Designing a minibinder for a SnoaL-like protein

A phenylalanine in a loop, flanked by proline and histidine, marks the binding site on this target, a SnoaL-like domain-containing protein from Pseudomonadota. The structures and outcomes described here are all computed, with no binding measurements behind them.

The target sequence, possibly one domain of the protein: MTPLDALCDYFDRLTPATLDELGDFYAPDARFKDPFHEVSGVTAIRRILEHSFAKLPDARFHVTGRFPGVNGDAMILWRMDFTMPVTRVQTAIVGATHLEFDATGRVTLHRDYWDAAEELYGRLPVLKWLMRGLARQAAAPGV

The starting binder, 66 residues long: SEARKEMIRALIATAELLMDMAQLMIEFIQDNPNPSERNLQRIKDLRDLMAELARIKAKLEEMLAQ

Modelled complex:
């Protein structure tokens, strides 16, 4: 089992209960970046994950693709399923992660790529456009 | 018409979901121990967006009551 395969298996079973295993997969000084955070150190990474699970306790990752690089780095594709905190809507996001490993097979770089802000900004103009159309219908005389 | 009311309800639900997403993003950004000026600007932009979504939702609720 390669380090990438072991890591992907860990991601597929990552829950609040398995967070204690993070140090088995990440170097102590690993760098972590996603759209919201940039931290260094496995302790800081664990704290970010703990806070994320506090917000989204049922969040679960599913690795959907793995692409080992010739120089020992890798890219993965994933889906994260979760329940929105207020509306309770079942939600999924998809993303990619760039991973670098040290000689012992532990992660030294974890960088998530996903476009949460673009999805939010993309949906707002459509909502406004549809609302404007409905307002024109309501304003029509005799209807 | 019931079709029009159903569409308005769906748009209200959409606005609520977008507000939920925006609030969640604010909370994730706030987990930064030393937030950058960019992080603080993103929070401000998300709060402005939430205020706009609340206004949109309120207008949709008025239309539903008609």
């Amino acid at each position: 089992m390669t380090p990438l395969d072991a890591l992907c298996d860990y991601f597929d079973r990552l829950t609040p209960a398995t967070l204690d295993e993070l140090g088995d997969f990440y170097a102590p000084d690993a760098r972590f970046k996603d759209p919201f955070h940039e931290v260094s150190g496995v302790t800081a990474i664990r704290r970010i994950l703990e806070h994320s699970f506090a917000k989204l306790p049922d969040a679960r990752f599913h690795v959907t693709g793995r692409f080992p690089g010739v120089n020992g780095d890798a890219m993965i594709l994933w889906r994260m399923d979760f329940t929105m905190p207020v509306t309770r809507v079942q939600t999924a996001i998809v993303g990619a992660t760039h991973l670098e490993f040290d000689a012992t097979g532990r992660v030294t770089l974890h960088r998530d790529y996903w476009d949460a802000a673009e999805e939010l900004y993309g949906r707002l103009p459509v909502l406004k456009w549809l609302m404007r159309g409905l307002a024109r219908q309501a304003a029509a005389p005799g209807v | 018409s019931e079709a029009r009311k159903e569409m308005i309800r769906a748009l209200i639900a959409t606005a609520e979901l977008l507000m939920d997403m925006a609030q969640l993003m604010i909370e994730f950004i706030q987990d930064n121990p030393n937030p950058s000026e960019r992080n603080l600007q993103r929070i401000k932009d998300l709060r402005d967006l939430m205020a706009e979504l609340a206004r949109i939702k309120a207008k949709l609720e008025e239309m539903l009551a008609q």

The binder has two helices joined by a loop. Helix 1 makes most of the contacts, reaching that phenylalanine, target F36, while helix 2 lies against target L124, K128 and M131. Each design modifies the working design, meaning the best so far.

1. Does the R4Q variant bind the target more tightly than the starting binder? Prediction: No, binding is essentially unchanged. Early in helix 1, arginine and glutamine alike only graze target A138, so the charge seems to matter little. R4 stays.

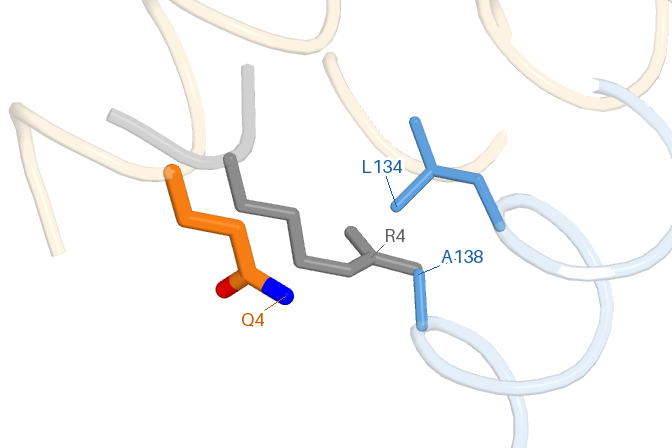
R4Q near target L134 and A138, with the old side chain gray, the new one orange and target residues blue. Each close-up shows one of several predicted models, with close polar atoms joined by dashes; the text follows the consensus of the predictions, so the two can differ.

2. Is binding lost with T14E? Prediction: No, it improves. In helix 1, threonine has no steady partner, whereas glutamate forms a salt bridge with target R123 and rests against target L127. A longer polar side chain may suit this spot, although contacts also change elsewhere, including a new hydrogen bond from binder N39 to the target F36 backbone. T14E joins the working design.

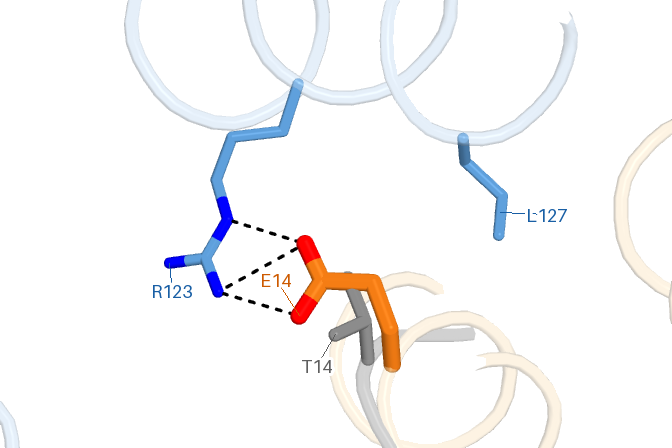
T14E beside target R123 and L127.

3. What do M21L, A22G and I29L do to affinity for the target? Prediction: They leave it about the same. These helix 1 positions keep their partners: L21 meets target M84, E119 and L120, G22 skims target L120, and L29 meets target F36. Leucine appears to be an adequate hydrophobic replacement, but none of the substitutions is kept.

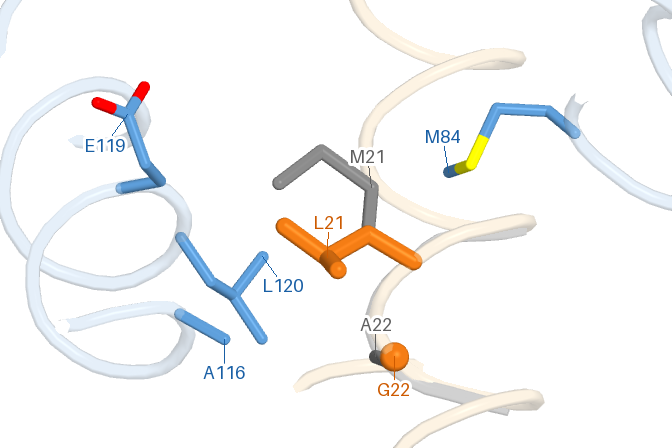
M21L and A22G with target M84, A116, E119 and L120.

4. Can you explain what E52Q does to binding? Prediction: It leaves binding largely unchanged. The salt bridge from helix 2 to target K128 becomes a hydrogen bond, suggesting that a neutral polar partner suffices. The binder retains E52.

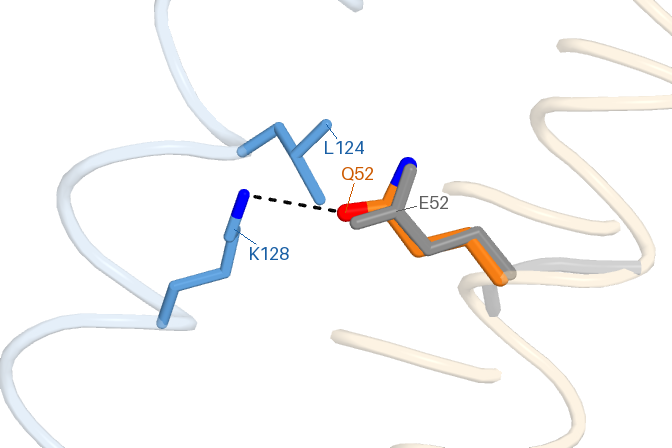
E52Q near target L124 and K128.

5. Does the variant with E27R, D31A and E52P bind more strongly? Prediction: No, it appears to bind far more weakly. In the working design, E27 and D31 contact target K55, and E52 pairs with target K128. The variant cannot be placed reliably. Proline may disrupt helix 2, and arginine may repel target K55, but their effects cannot be separated. All three substitutions are dropped.

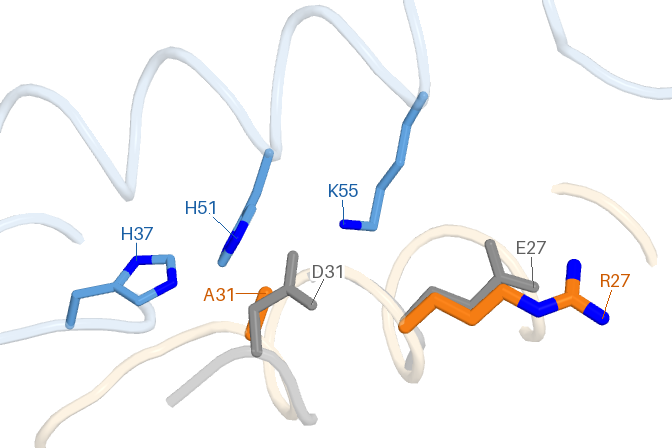
D31A and E27R laid onto the earlier design's pose, near target H37, H51 and K55.

6. With E14Q, L18G and N39Q, does the binder hold the target more tightly than the working design does? Prediction: No, binding is essentially unchanged. Q14 hydrogen-bonds to target R123 in place of the salt bridge, and Q39 preserves the bond to the target F36 backbone. Glycine gives up leucine's packing against target L120 and R123, a loss possibly offset by new contacts at target H37 and E38. Nothing carries forward.

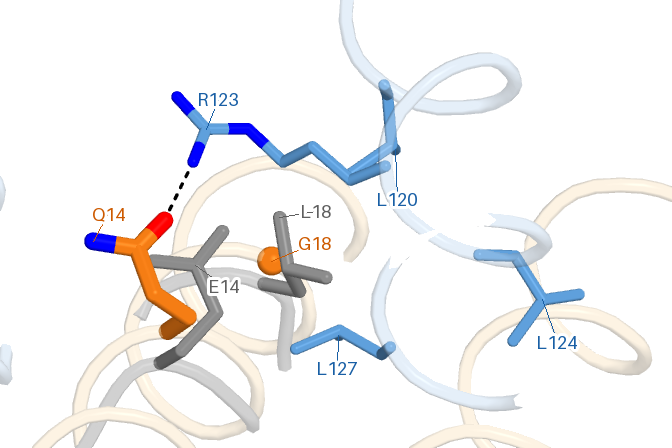
L18G and E14Q with target L120, R123, L124 and L127.

7. Is binding lost with E16D? Prediction: No, it's preserved. Either acid at this helix 1 position only brushes target T87, so shortening it probably sacrifices little. E16 stays.

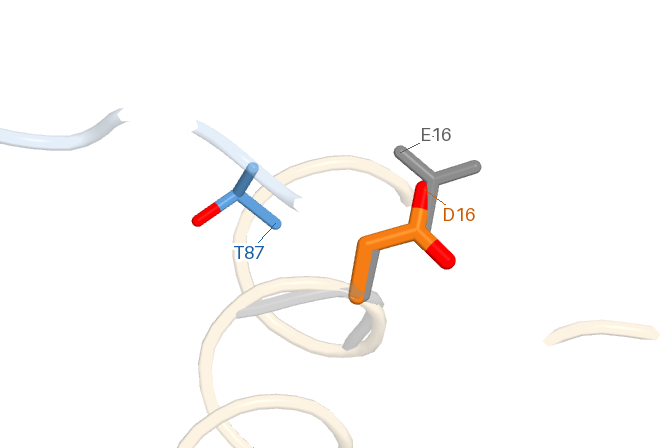
E16D beside target T87.

8. Please excuse the basic question, but what do M21N, L24Y and N39L do to affinity? Prediction: They reduce it sharply. Binder M21 and L24 ordinarily nestle around target M84, and N39 bonds to the target backbone. No dependable pose emerges for the variant, which is discarded. Polar asparagine in a greasy patch, crowding by tyrosine and the lost amide at binder position 39 could each contribute.

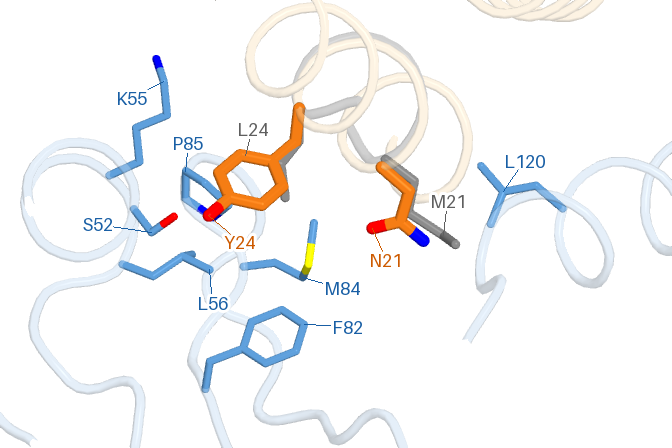
L24Y and M21N among target K55, L56, F82, M84, P85 and L120.

9. What does E14Q alone do to binding? Prediction: It leaves binding about the same. The salt bridge disappears, and glutamine makes only glancing contact with target R123 and L127. The earlier gain over threonine therefore seems not to require a charge. E14 remains.

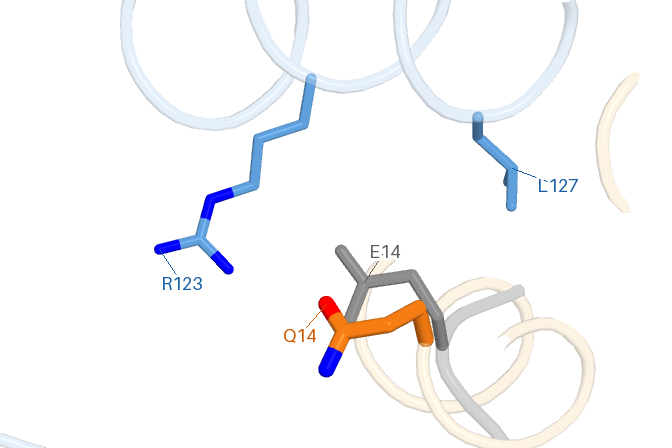
E14Q beside target R123 and L127.

10. Does the variant with L18M, N39Q and I56K bind more strongly? Prediction: Yes, it appears to. M18 keeps leucine's contacts with target L120 and R123 and also reaches L124. In helix 2, Q39 loses the bond to the target F36 backbone, while K56 lies against target K128 and M131 but leaves L127. Flexible methionine may fit this leucine-rich surface well, though no single substitution can take the credit. All three enter the working design.

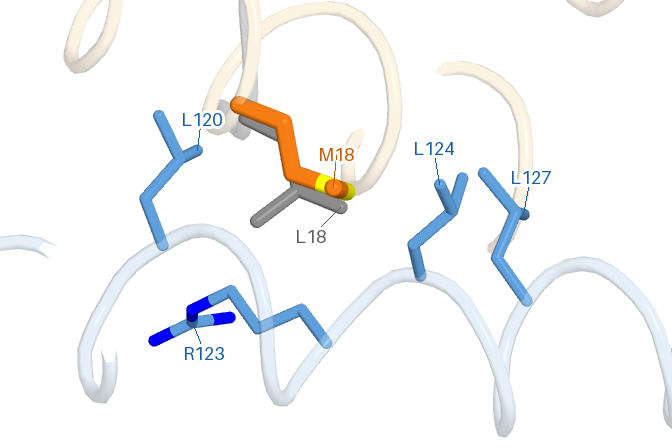
L18M with target L120, R123, L124 and L127.

11. Does the variant with M7A, F28M and D31A bind more tightly than the new working design? Prediction: No, binding is essentially unchanged. A7 still meets target L134, and M28 keeps most of phenylalanine's neighbors. A31 stays against target H51 but loses its polar bonds, including the salt bridge to target K55. Binder E27 takes over that bridge, perhaps compensating. The set is not adopted.

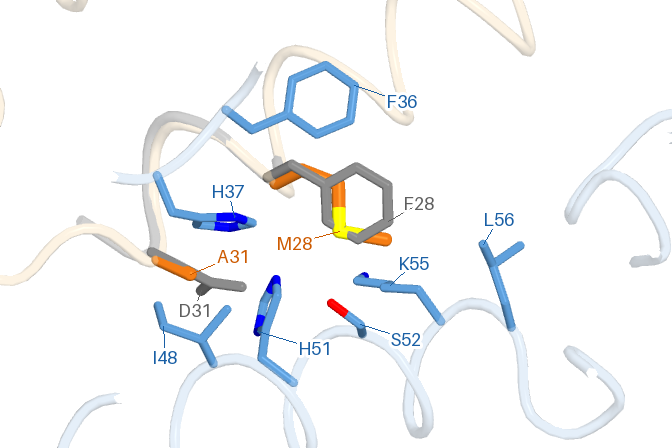
F28M and D31A among target F36, H37, H51, S52, K55 and L56.

12. Is binding lost with E14N, E27Y and L60W? Prediction: Yes, it declines steeply. N14 trades the target R123 salt bridge for a bond to the target L127 backbone. Y27 spreads from target K55 onto L56 and P85, while W60 stays on target M131. The binder shifts, and its M7 and I8 leave target L134. The bulky rings may force a poorer fit, and the design is set aside.

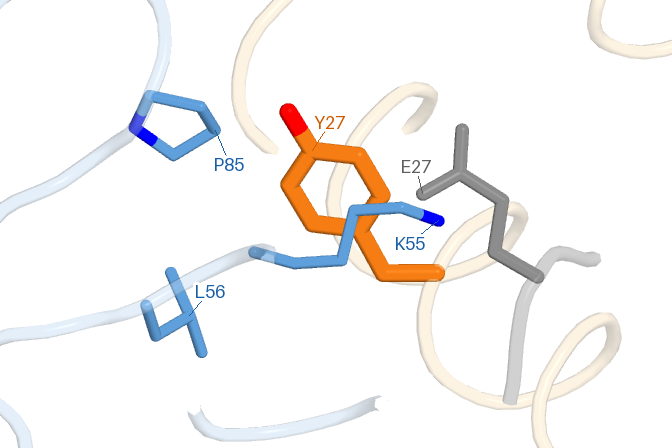
E27Y near target K55, L56 and P85.

13. What do L17I, F28H and R42Q do to affinity? Prediction: They reduce it greatly. I17 adds target T87 to its contact with V89, and Q42 loses arginine's bond to the target P35 backbone. H28 hydrogen-bonds to target D34 and H37 but abandons S52, K55 and L56. Those polar bonds may be poor compensation for phenylalanine's packing, though histidine is not tested alone. None is kept.

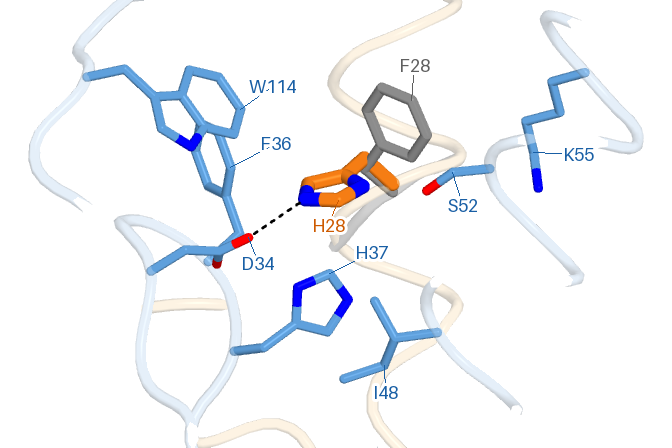
F28H among target D34, F36, H37, S52, K55 and W114.

14. Can you explain what E14M, A22P and P33S do to binding? Prediction: They impair it severely. Beforehand, E14 pairs with target R123, A22 grazes target L120, and loop residue P33 rests on target V39. Afterward, the binder's placement is uncertain. Proline lacks the backbone hydrogen that a helix needs, making damage to helix 1 a plausible cause. The working design stands.

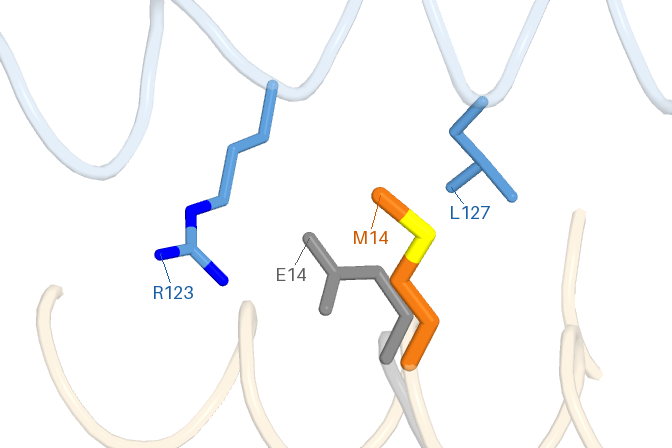
E14M beside target R123 and L127.

15. Does the variant with L17R, D31N and K56E bind more strongly? Prediction: No, it appears much weaker. R17 remains against target V89, and E56 against target K128 and M131. N31 loses the salt bridge to target K55, but design 11 tolerates that loss. Placing arginine's charge against valine may be costly, though the contacts do not settle the cause. These substitutions are dropped.

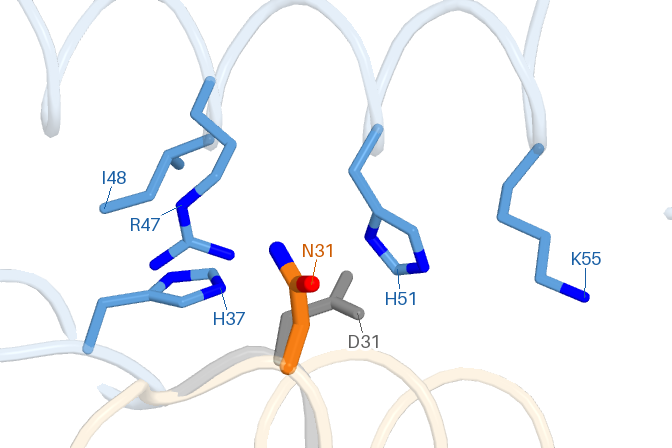
D31N with target H37, R47, I48, H51 and K55.

16. Does F28M alone give tighter binding than the working design? Prediction: No, binding is essentially unchanged. Like phenylalanine, methionine fits against target F36, H37, S52, K55 and L56 and keeps the backbone bond to H37. Hydrophobic filling seems sufficient here without a ring. F28 stays.

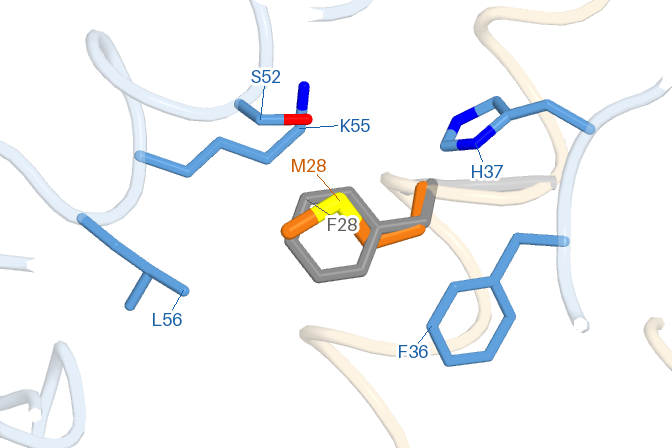
F28M among target F36, H37, S52, K55 and L56.

17. Is binding lost with E16Q, M18L and N32I? Prediction: Yes, it falls sharply. Q16 settles against target T87, and L18 keeps methionine's partners. In the binder loop, I32 touches target F36 but cannot make asparagine's hydrogen bonds to the target backbone at F36 and E38. Binder F28 also loses its backbone bond to target H37. A loosened loop anchor is a plausible, though unisolated, cause. The set is discarded.

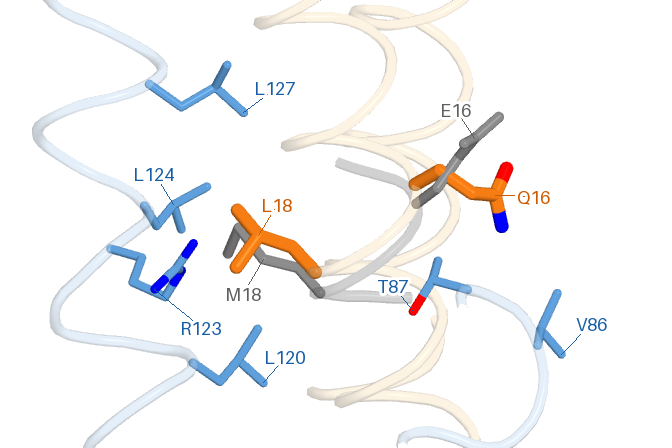
M18L and E16Q near target V86, T87, L120, R123, L124 and L127.

The best overall is design 10, which carries T14E, L18M, N39Q and I56K. It is predicted to bind better than the starting binder, with a confidently modelled interface.

Its sequence: SEARKEMIRALIAEAELMMDMAQLMIEFIQDNPNPSERQLQRIKDLRDLMAELARKKAKLEEMLAQ

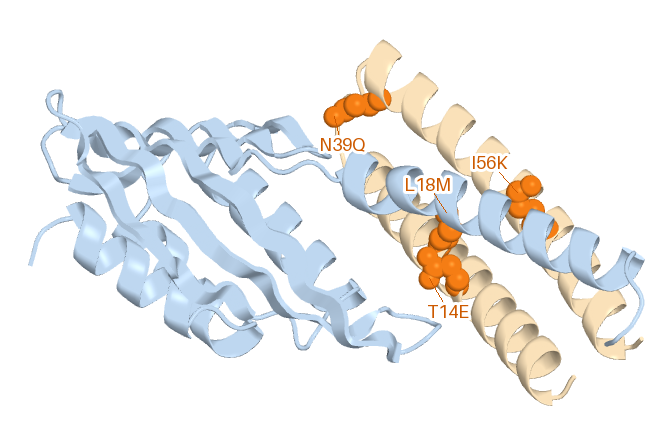
The final complex, with the target pale blue, the binder pale orange and side chains that differ from the start as orange spheres.

What does this target want from a binder? The predictions favor a hydrophobic face on helix 1, built from binder L17, M18, M21, L24, M25 and F28, covering the surface around target F36, M84, V89 and L120. Binder position 28 accepts phenylalanine or methionine, and position 21 methionine or leucine. M18, Q39 and K56 are favored as a group.

Around that face, the models favor a long polar side chain at binder position 14, near target R123. They also place binder D20, N32 and R42 in hydrogen bonds with the target backbone, although none is tested alone. The charges at binder positions 14, 31 and 52 appear dispensable.

The warnings all come from combined substitutions, so each is tentative. The predictions favor avoiding proline within either helix, polar or charged residues at binder positions 17, 21 and 28, large aromatic rings at 24, 27 and 60, and a hydrophobic replacement for N32.